# Swapping side chains on a minibinder for an rRNA methyltransferase

Exposed nonpolar side chains lie among polar and charged groups at this site on an rRNA methyltransferase from Acidobacteriota. The chemical problem for an 84-residue minibinder is to cover the greasy surfaces without stranding polar groups away from water. Every structure and every effect on binding described here is computed rather than measured.

Target sequence: MLPVHVVLHQVRSLYNVGSFFRTADGAGVAQVVLSGITARPPRKEIAKTALGAEDSVPWVGVDDLPAWMDTFAGSGGQLAAIETTPAAIDLYDWTPTWPVAVLFGHEVEGLPGDLLARCHVHVRVPMLGTKGSLNVATAGGVVLYELLRKHRHR

Starting binder: SEEEEERKLEQIVNSIVFSMKIYQKMGYPPEQLKNSKKILLRQLKGYDLERAIRILERKLETADPESAEAIRQIIAAIREKMAQ

The starting binder touches the target through helices 1 and 2. Each mutant is built on the incumbent, the best design so far, and compared with it.

## Q11I/F18W/L40A

Q: Does Q11I/F18W/L40A lose or gain predicted affinity relative to the incumbent?

A: It loses a great deal. In the incumbent, helix 1's Gln11 grazes target Met1 and Phe18 rests against target His5, Phe72, Ser75 and Pro99, while helix 2's Leu40 covers target Pro58. The mutant cannot be placed reliably. Tryptophan may be too large or alanine too small, but the swaps cannot be judged separately.

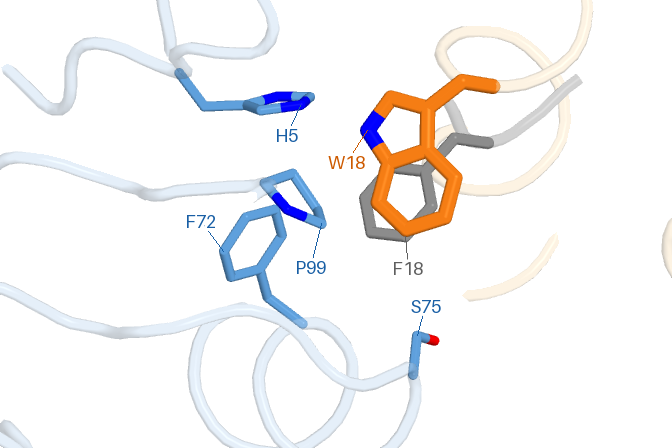
F18W beside target His5, Phe72, Ser75 and Pro99, with the old side chain grey, the new one orange and target residues blue. Throughout, dashed lines are the polar contacts of just the one model drawn; the text follows the consensus of the predictions, so the two can differ.

## Q32K

Q: Might Q32K be expected to bind the target more poorly?

A: No; binding should be similar. Gln32 on helix 2 hydrogen-bonds to the backbone of target Gly61, whereas lysine only brushes target Asp63. That bond appears dispensable, and the incumbent stays.

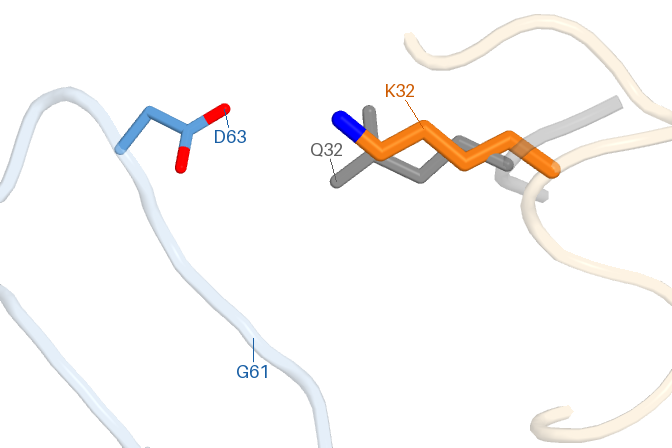
Q32K with target Gly61 and Asp63.

## S15Y/Y23L/M26T

Q: Does S15Y/Y23L/M26T favour or disfavour predicted binding?

A: It strongly disfavours it. On the incumbent's helix 1, Ser15 touches target Met1, Tyr23 hydrogen-bonds to target Gln31 and leans on Val60, and Met26 covers target Ala67, Trp68 and Thr71. No dependable pose emerges for the mutant. Added bulk at 15, the missing hydroxyl at 23 or shorter reach at 26 could each contribute.

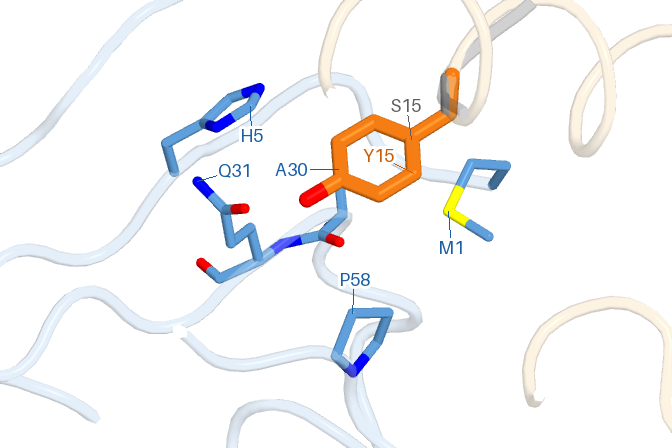
S15Y, laid onto the earlier design's pose, near target Met1, His5, Ala30, Gln31 and Pro58.

## Q11E

Q: Does Q11E give the target a stronger predicted partner than the incumbent?

A: Yes, a stronger one. Binder Gln11 hardly reaches target Met1, but glutamate forms a salt bridge with target Arg154, and binder Ile12 now packs against Met1. Adding a complementary charge with little change in size probably explains the gain. This mutant becomes the incumbent.

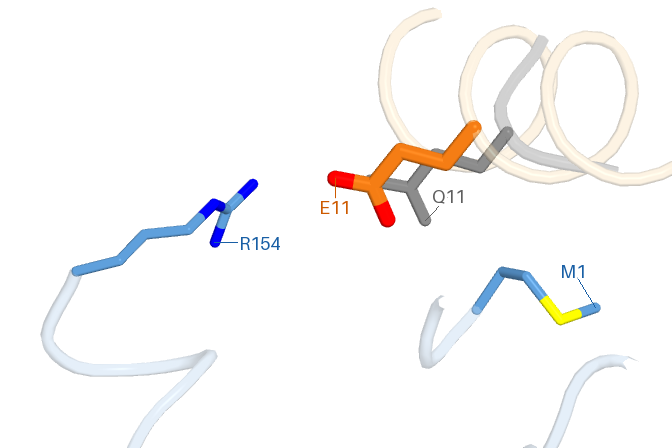
Q11E with target Met1 and Arg154.

## E11Y/S15I/R42F

Q: Is E11Y/S15I/R42F predicted to lose or gain affinity?

A: It loses affinity. Binder Tyr11 gives up the salt bridge to target Arg154, instead packing against target Pro3 and His151 and hydrogen-bonding to the latter. Binder Ile15 reaches Pro3 as well as Met1. On helix 2, Phe42 finds no lasting partner, where arginine bonded to the backbone of target Asp55. The new packing may not repay the lost charge pair, though no swap is isolated. Glu11 stays.

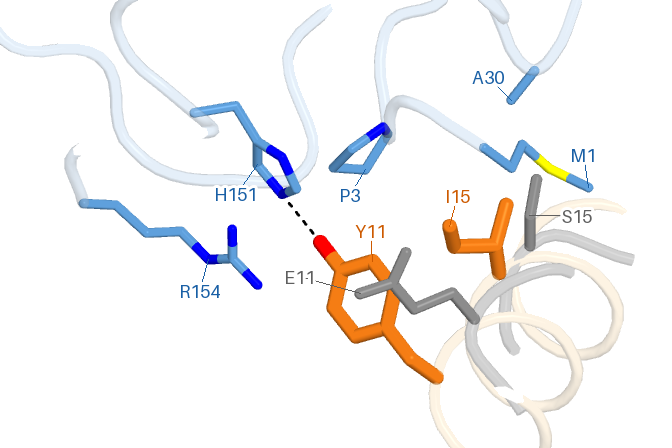
E11Y/S15I with target Met1, Pro3, Ala30, His151 and Arg154.

## Q32K/L40Y/Q43E

Q: Should we expect Q32K/L40Y/Q43E to bind more poorly?

A: No; it should bind better. Binder Lys32 keeps the bond to target Gly61 and adds packing on Val60, despite lying near the like charge of target Arg40. Binder Tyr40 covers target Pro58, as leucine did. Binder Glu43 retains target Met1 but lets go of Pro58, and binder Ile39 gains target Ser56.

Q32K alone made little difference earlier, which points toward the other swaps or the combination, but the contacts offer no clear cause. All three join Q11E in the new incumbent.

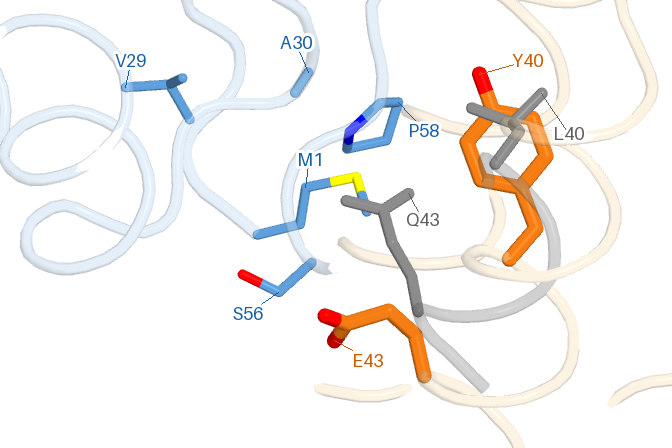
L40Y/Q43E with target Met1, Val29, Ala30, Ser56 and Pro58.

## K21L/Y23K/K32M

Q: Is predicted binding favoured or disfavoured by K21L/Y23K/K32M?

A: Heavily disfavoured. Binder Leu21 loses lysine's faint touch on target Ser75. Binder Lys23 still hydrogen-bonds to target Gln31 but lacks the ring's packing on Gln31 and Val60. Binder Met32 holds neither Val60 nor Gly61, and binder Tyr40 leaves target Pro58. Uncovering this strand surface is a plausible shared cause.

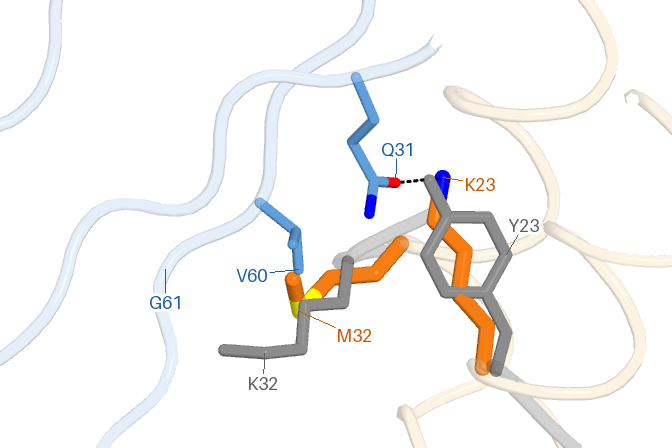
Y23K/K32M with target Gln31, Val60 and Gly61.

## M26F/S36Y/I39M

Q: Would M26F/S36Y/I39M be a stronger partner than the incumbent?

A: No, a much weaker one is predicted. Binder Phe26 meets the same target residues as methionine. On helix 2, Tyr36 presses on target Pro58, which serine only skimmed, and Met39 trades target Asp55, Ser56 and Val57 for Met1 while keeping Pro58. The binder shifts, and its Tyr23 loses target Gln31 and Val60. The added bulk may collectively force it out of register.

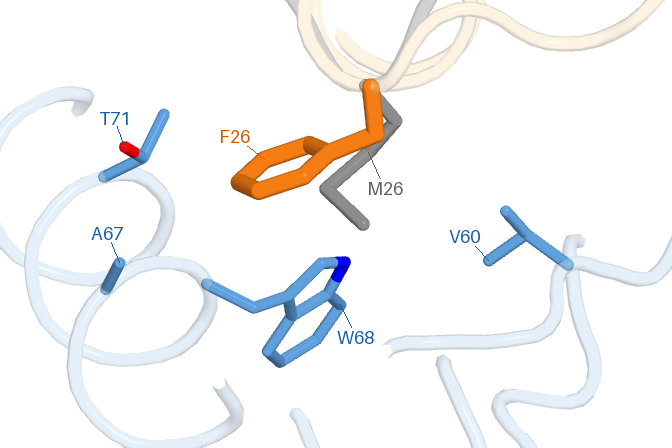
M26F, with the old binder laid onto the new pose, near target Val60, Ala67, Trp68 and Thr71.

## F18S

Q: Does F18S lose or gain affinity in the prediction?

A: It loses heavily. Binder Phe18 packs against target Phe72, Ser75 and Pro99, while serine makes no lasting contact. The pose moves: binder Ile22 slides from target Trp68 and Thr71 to Pro99, and the salt bridge from binder Glu11 breaks. The ring seems to anchor helix 1 on this largely nonpolar patch.

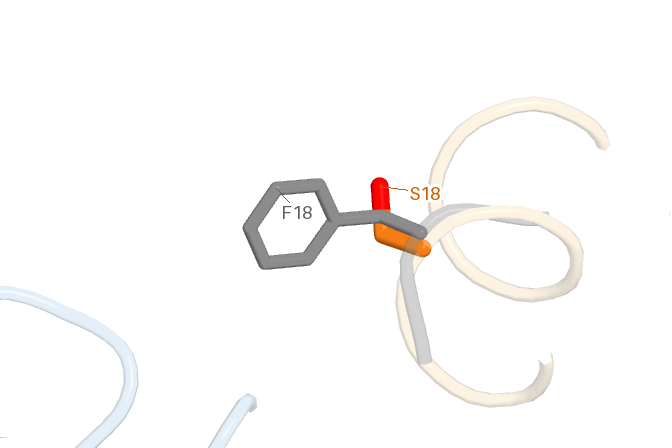
F18S, with the old binder laid onto the new pose and no target residue close enough to draw.

## I22Y/Y28A/I39R

Q: Might I22Y/Y28A/I39R be expected to bind more poorly?

A: Yes, far poorer binding is expected. In the incumbent, Ile22 on helix 1 contacts target Trp68 and Thr71, Tyr28 in the loop covers target Val60, and Ile39 lies along target Asp55 to Pro58. The mutant's placement is uncertain. Disturbing these packing sites together may be too much, but blame cannot be divided.

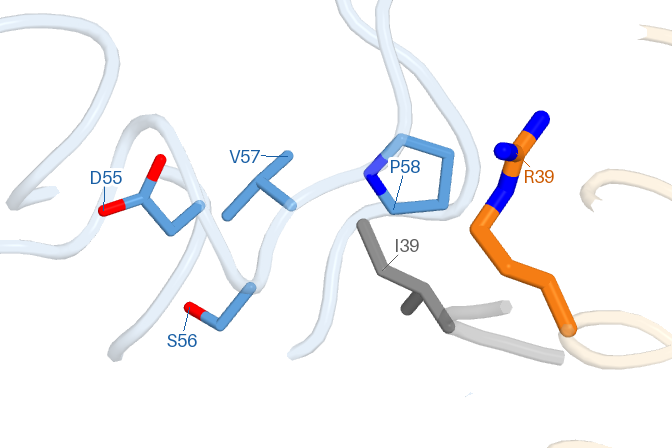
I39R with target Asp55, Ser56, Val57 and Pro58.

## R42H

Q: Does R42H favour modelled binding or disfavour it?

A: Neither, it seems. Binder Arg42 hydrogen-bonds to the backbone of target Asp55, and the shorter histidine has no steady contact. Water may readily replace that bond, which would make it worth little. The incumbent keeps arginine.

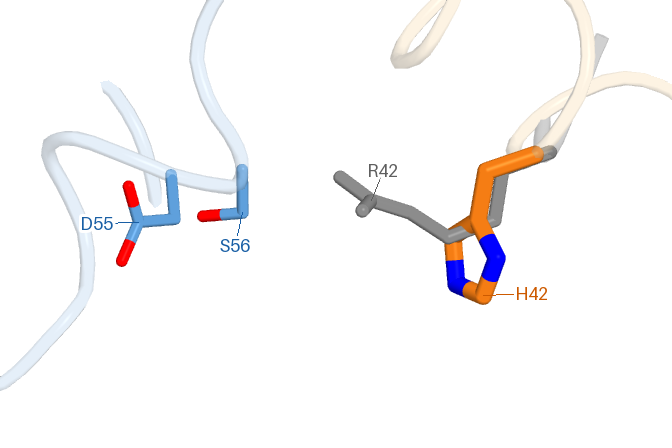
R42H with target Asp55 and Ser56.

## K25W

Q: Does K25W offer the target a stronger predicted partner?

A: No, a far weaker one. Lys25 on helix 1 lies against target Thr71 and hydrogen-bonds to Ser75. With tryptophan, no trustworthy pose is found. A flexible chain with a polar tip presumably suits the edge of this target helix better than a broad, rigid ring.

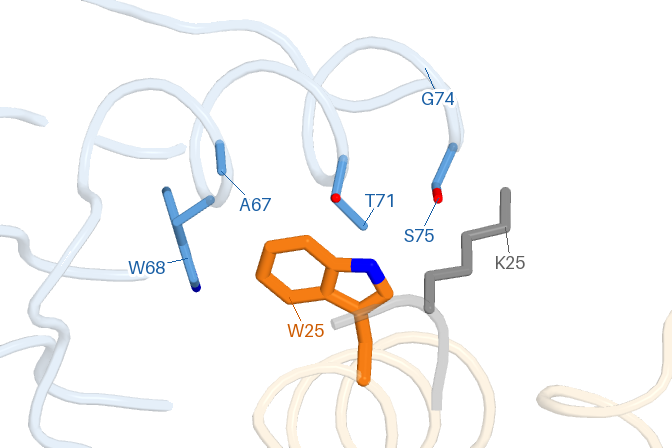
K25W with target Ala67, Trp68, Thr71, Gly74 and Ser75.

## S19E

Q: Relative to the incumbent, does S19E lose or gain predicted affinity?

A: Neither gain nor loss. Ser19 on helix 1 just brushes target His5, and glutamate hydrogen-bonds to it. Binder Tyr28 and Lys32 also gain bonds, but binder Ser15, Ile22 and Met26 each give up some packing. These changes may cancel, and Ser19 stays.

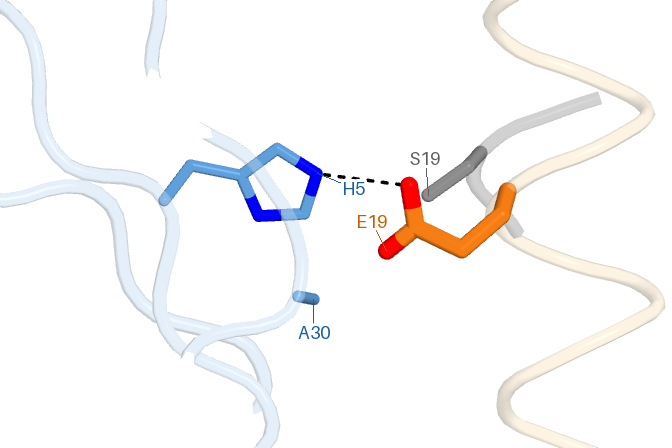
S19E with target His5 and Ala30.

## S15T

Q: Is poorer binding expected from S15T?

A: No; it should bind far better. Binder Ser15 packs against target Met1, and threonine extends to Pro3 too. Elsewhere, binder Ile16 gains Met1, Ser19 bonds to target Gln31, and Tyr23 bonds to target Trp68.

The extra methyl group probably fills a small gap and settles helix 1. Isoleucine also reached Pro3, in a mutant that fared worse with other swaps, so that contact is no guarantee. S15T is carried into the new incumbent.

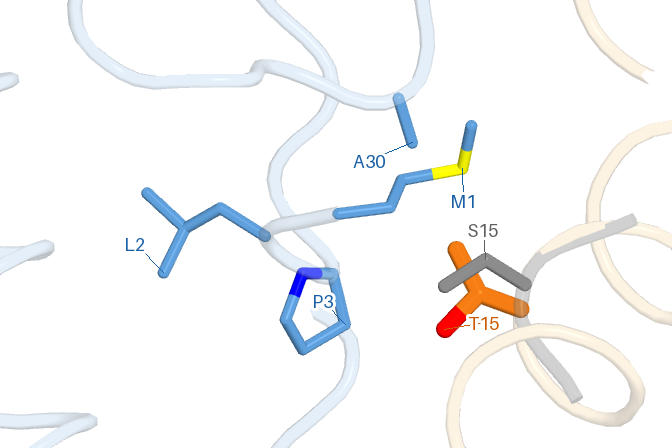
S15T with target Met1, Leu2, Pro3 and Ala30.

## Y23K/I39M/R42Q

Q: Does Y23K/I39M/R42Q favour or disfavour computed binding?

A: It sharply disfavours it. Binder Lys23 keeps the bond to target Gln31 but loses tyrosine's bond to Trp68 and its packing on Gln31, Val60 and Trp68. Binder Met39 preserves isoleucine's contacts, and Gln42 drops the bond to target Asp55. Binder Thr15, Ile16 and Ser19 lose their recent gains. Since R42H shed the Asp55 bond harmlessly, the missing ring is the leading suspect, although Y23K is never tested alone.

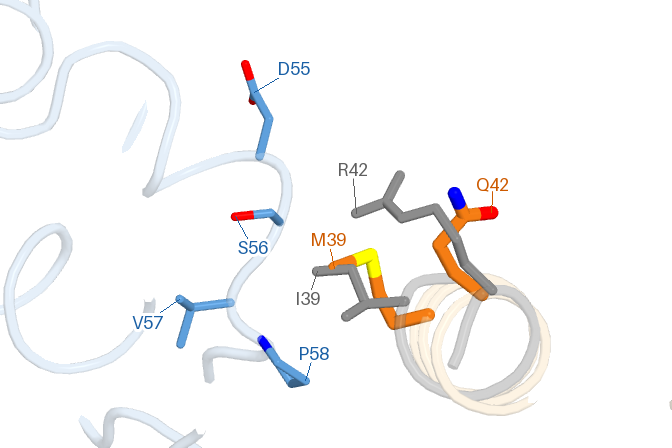
I39M/R42Q with target Asp55, Ser56, Val57 and Pro58.

## L33V

Q: Would L33V give the target a stronger partner?

A: No, a weaker one is predicted. Leu33 on helix 2 only grazes target Val60, and valine falls short of it. Binder Tyr23 also loses target Trp68, and Ser19 its bond to target Gln31. Leucine may matter mainly by supporting the side chains that do touch the target.

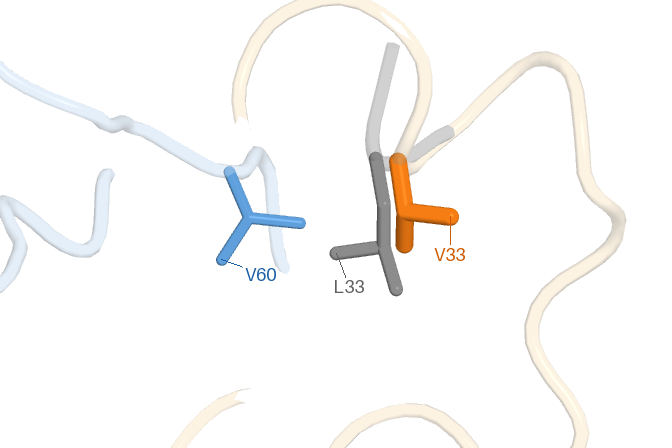
L33V with target Val60.

## S36D

Q: Does S36D lose or gain modelled affinity?

A: It loses affinity. Binder Ser36 hydrogen-bonds to target Gln31 and the backbone of Trp59, whereas aspartate merely packs on Pro58. Binder Ser19 and Tyr23 lose Gln31 too, despite new bonds elsewhere. A carboxylate cannot donate a hydrogen bond as a hydroxyl does, which probably unsettles this network.

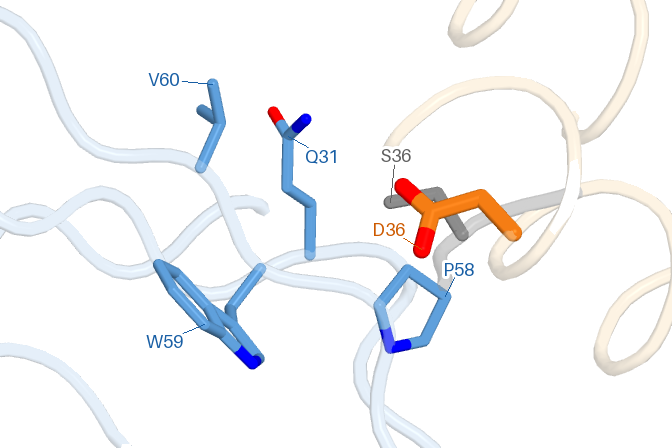
S36D with target Gln31, Pro58, Trp59 and Val60.

## What this target wants

The best design carries Q11E/S15T/Q32K/L40Y/Q43E. It is predicted to bind far better than the start, with a confidently modelled interface.

Final binder: SEEEEERKLEEIVNTIVFSMKIYQKMGYPPEKLKNSKKIYLRELKGYDLERAIRILERKLETADPESAEAIRQIIAAIREKMAQ

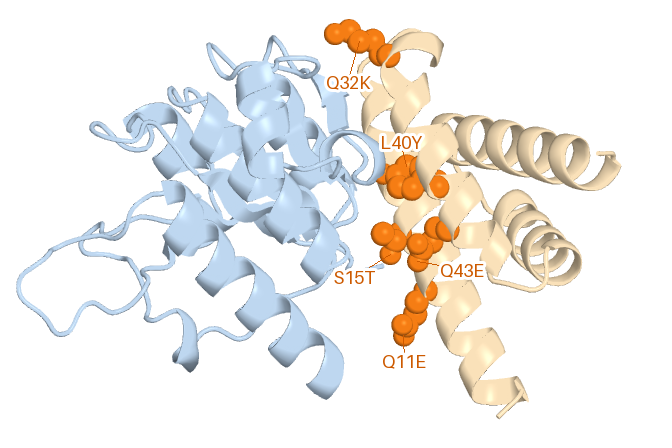
The final complex, with the target pale blue, the binder pale orange and side chains that differ from the start as orange spheres.

On binder helix 1, the predictions favour glutamate at 11 opposite target Arg154, threonine at 15 against target Met1 and Pro3, and phenylalanine at 18 on target Phe72 and Pro99. Binder Ile22 and Met26 supply nonpolar cover for target Trp68 and Thr71, with a flexible lysine at 25 beside them.

Around target Gln31, the predictions favour hydroxyls, supplied by binder Ser19, Tyr23, Ser36 and Tyr40. The tyrosines also pack, Tyr23 on target Val60 and Trp68 and Tyr40 on Met1 and Pro58, though neither is tested alone. Binder Ile39 covers target Ser56 to Pro58, and leucine is preferred to valine at binder position 33. Positions 32 and 42 each tolerate a swap that removes a hydrogen bond.

The predictions argue against shrinking binder Phe18, placing tryptophan at 25 or putting aspartate at 36. With less certainty, they also discourage replacing Tyr23 or adding bulk at several interface positions at once.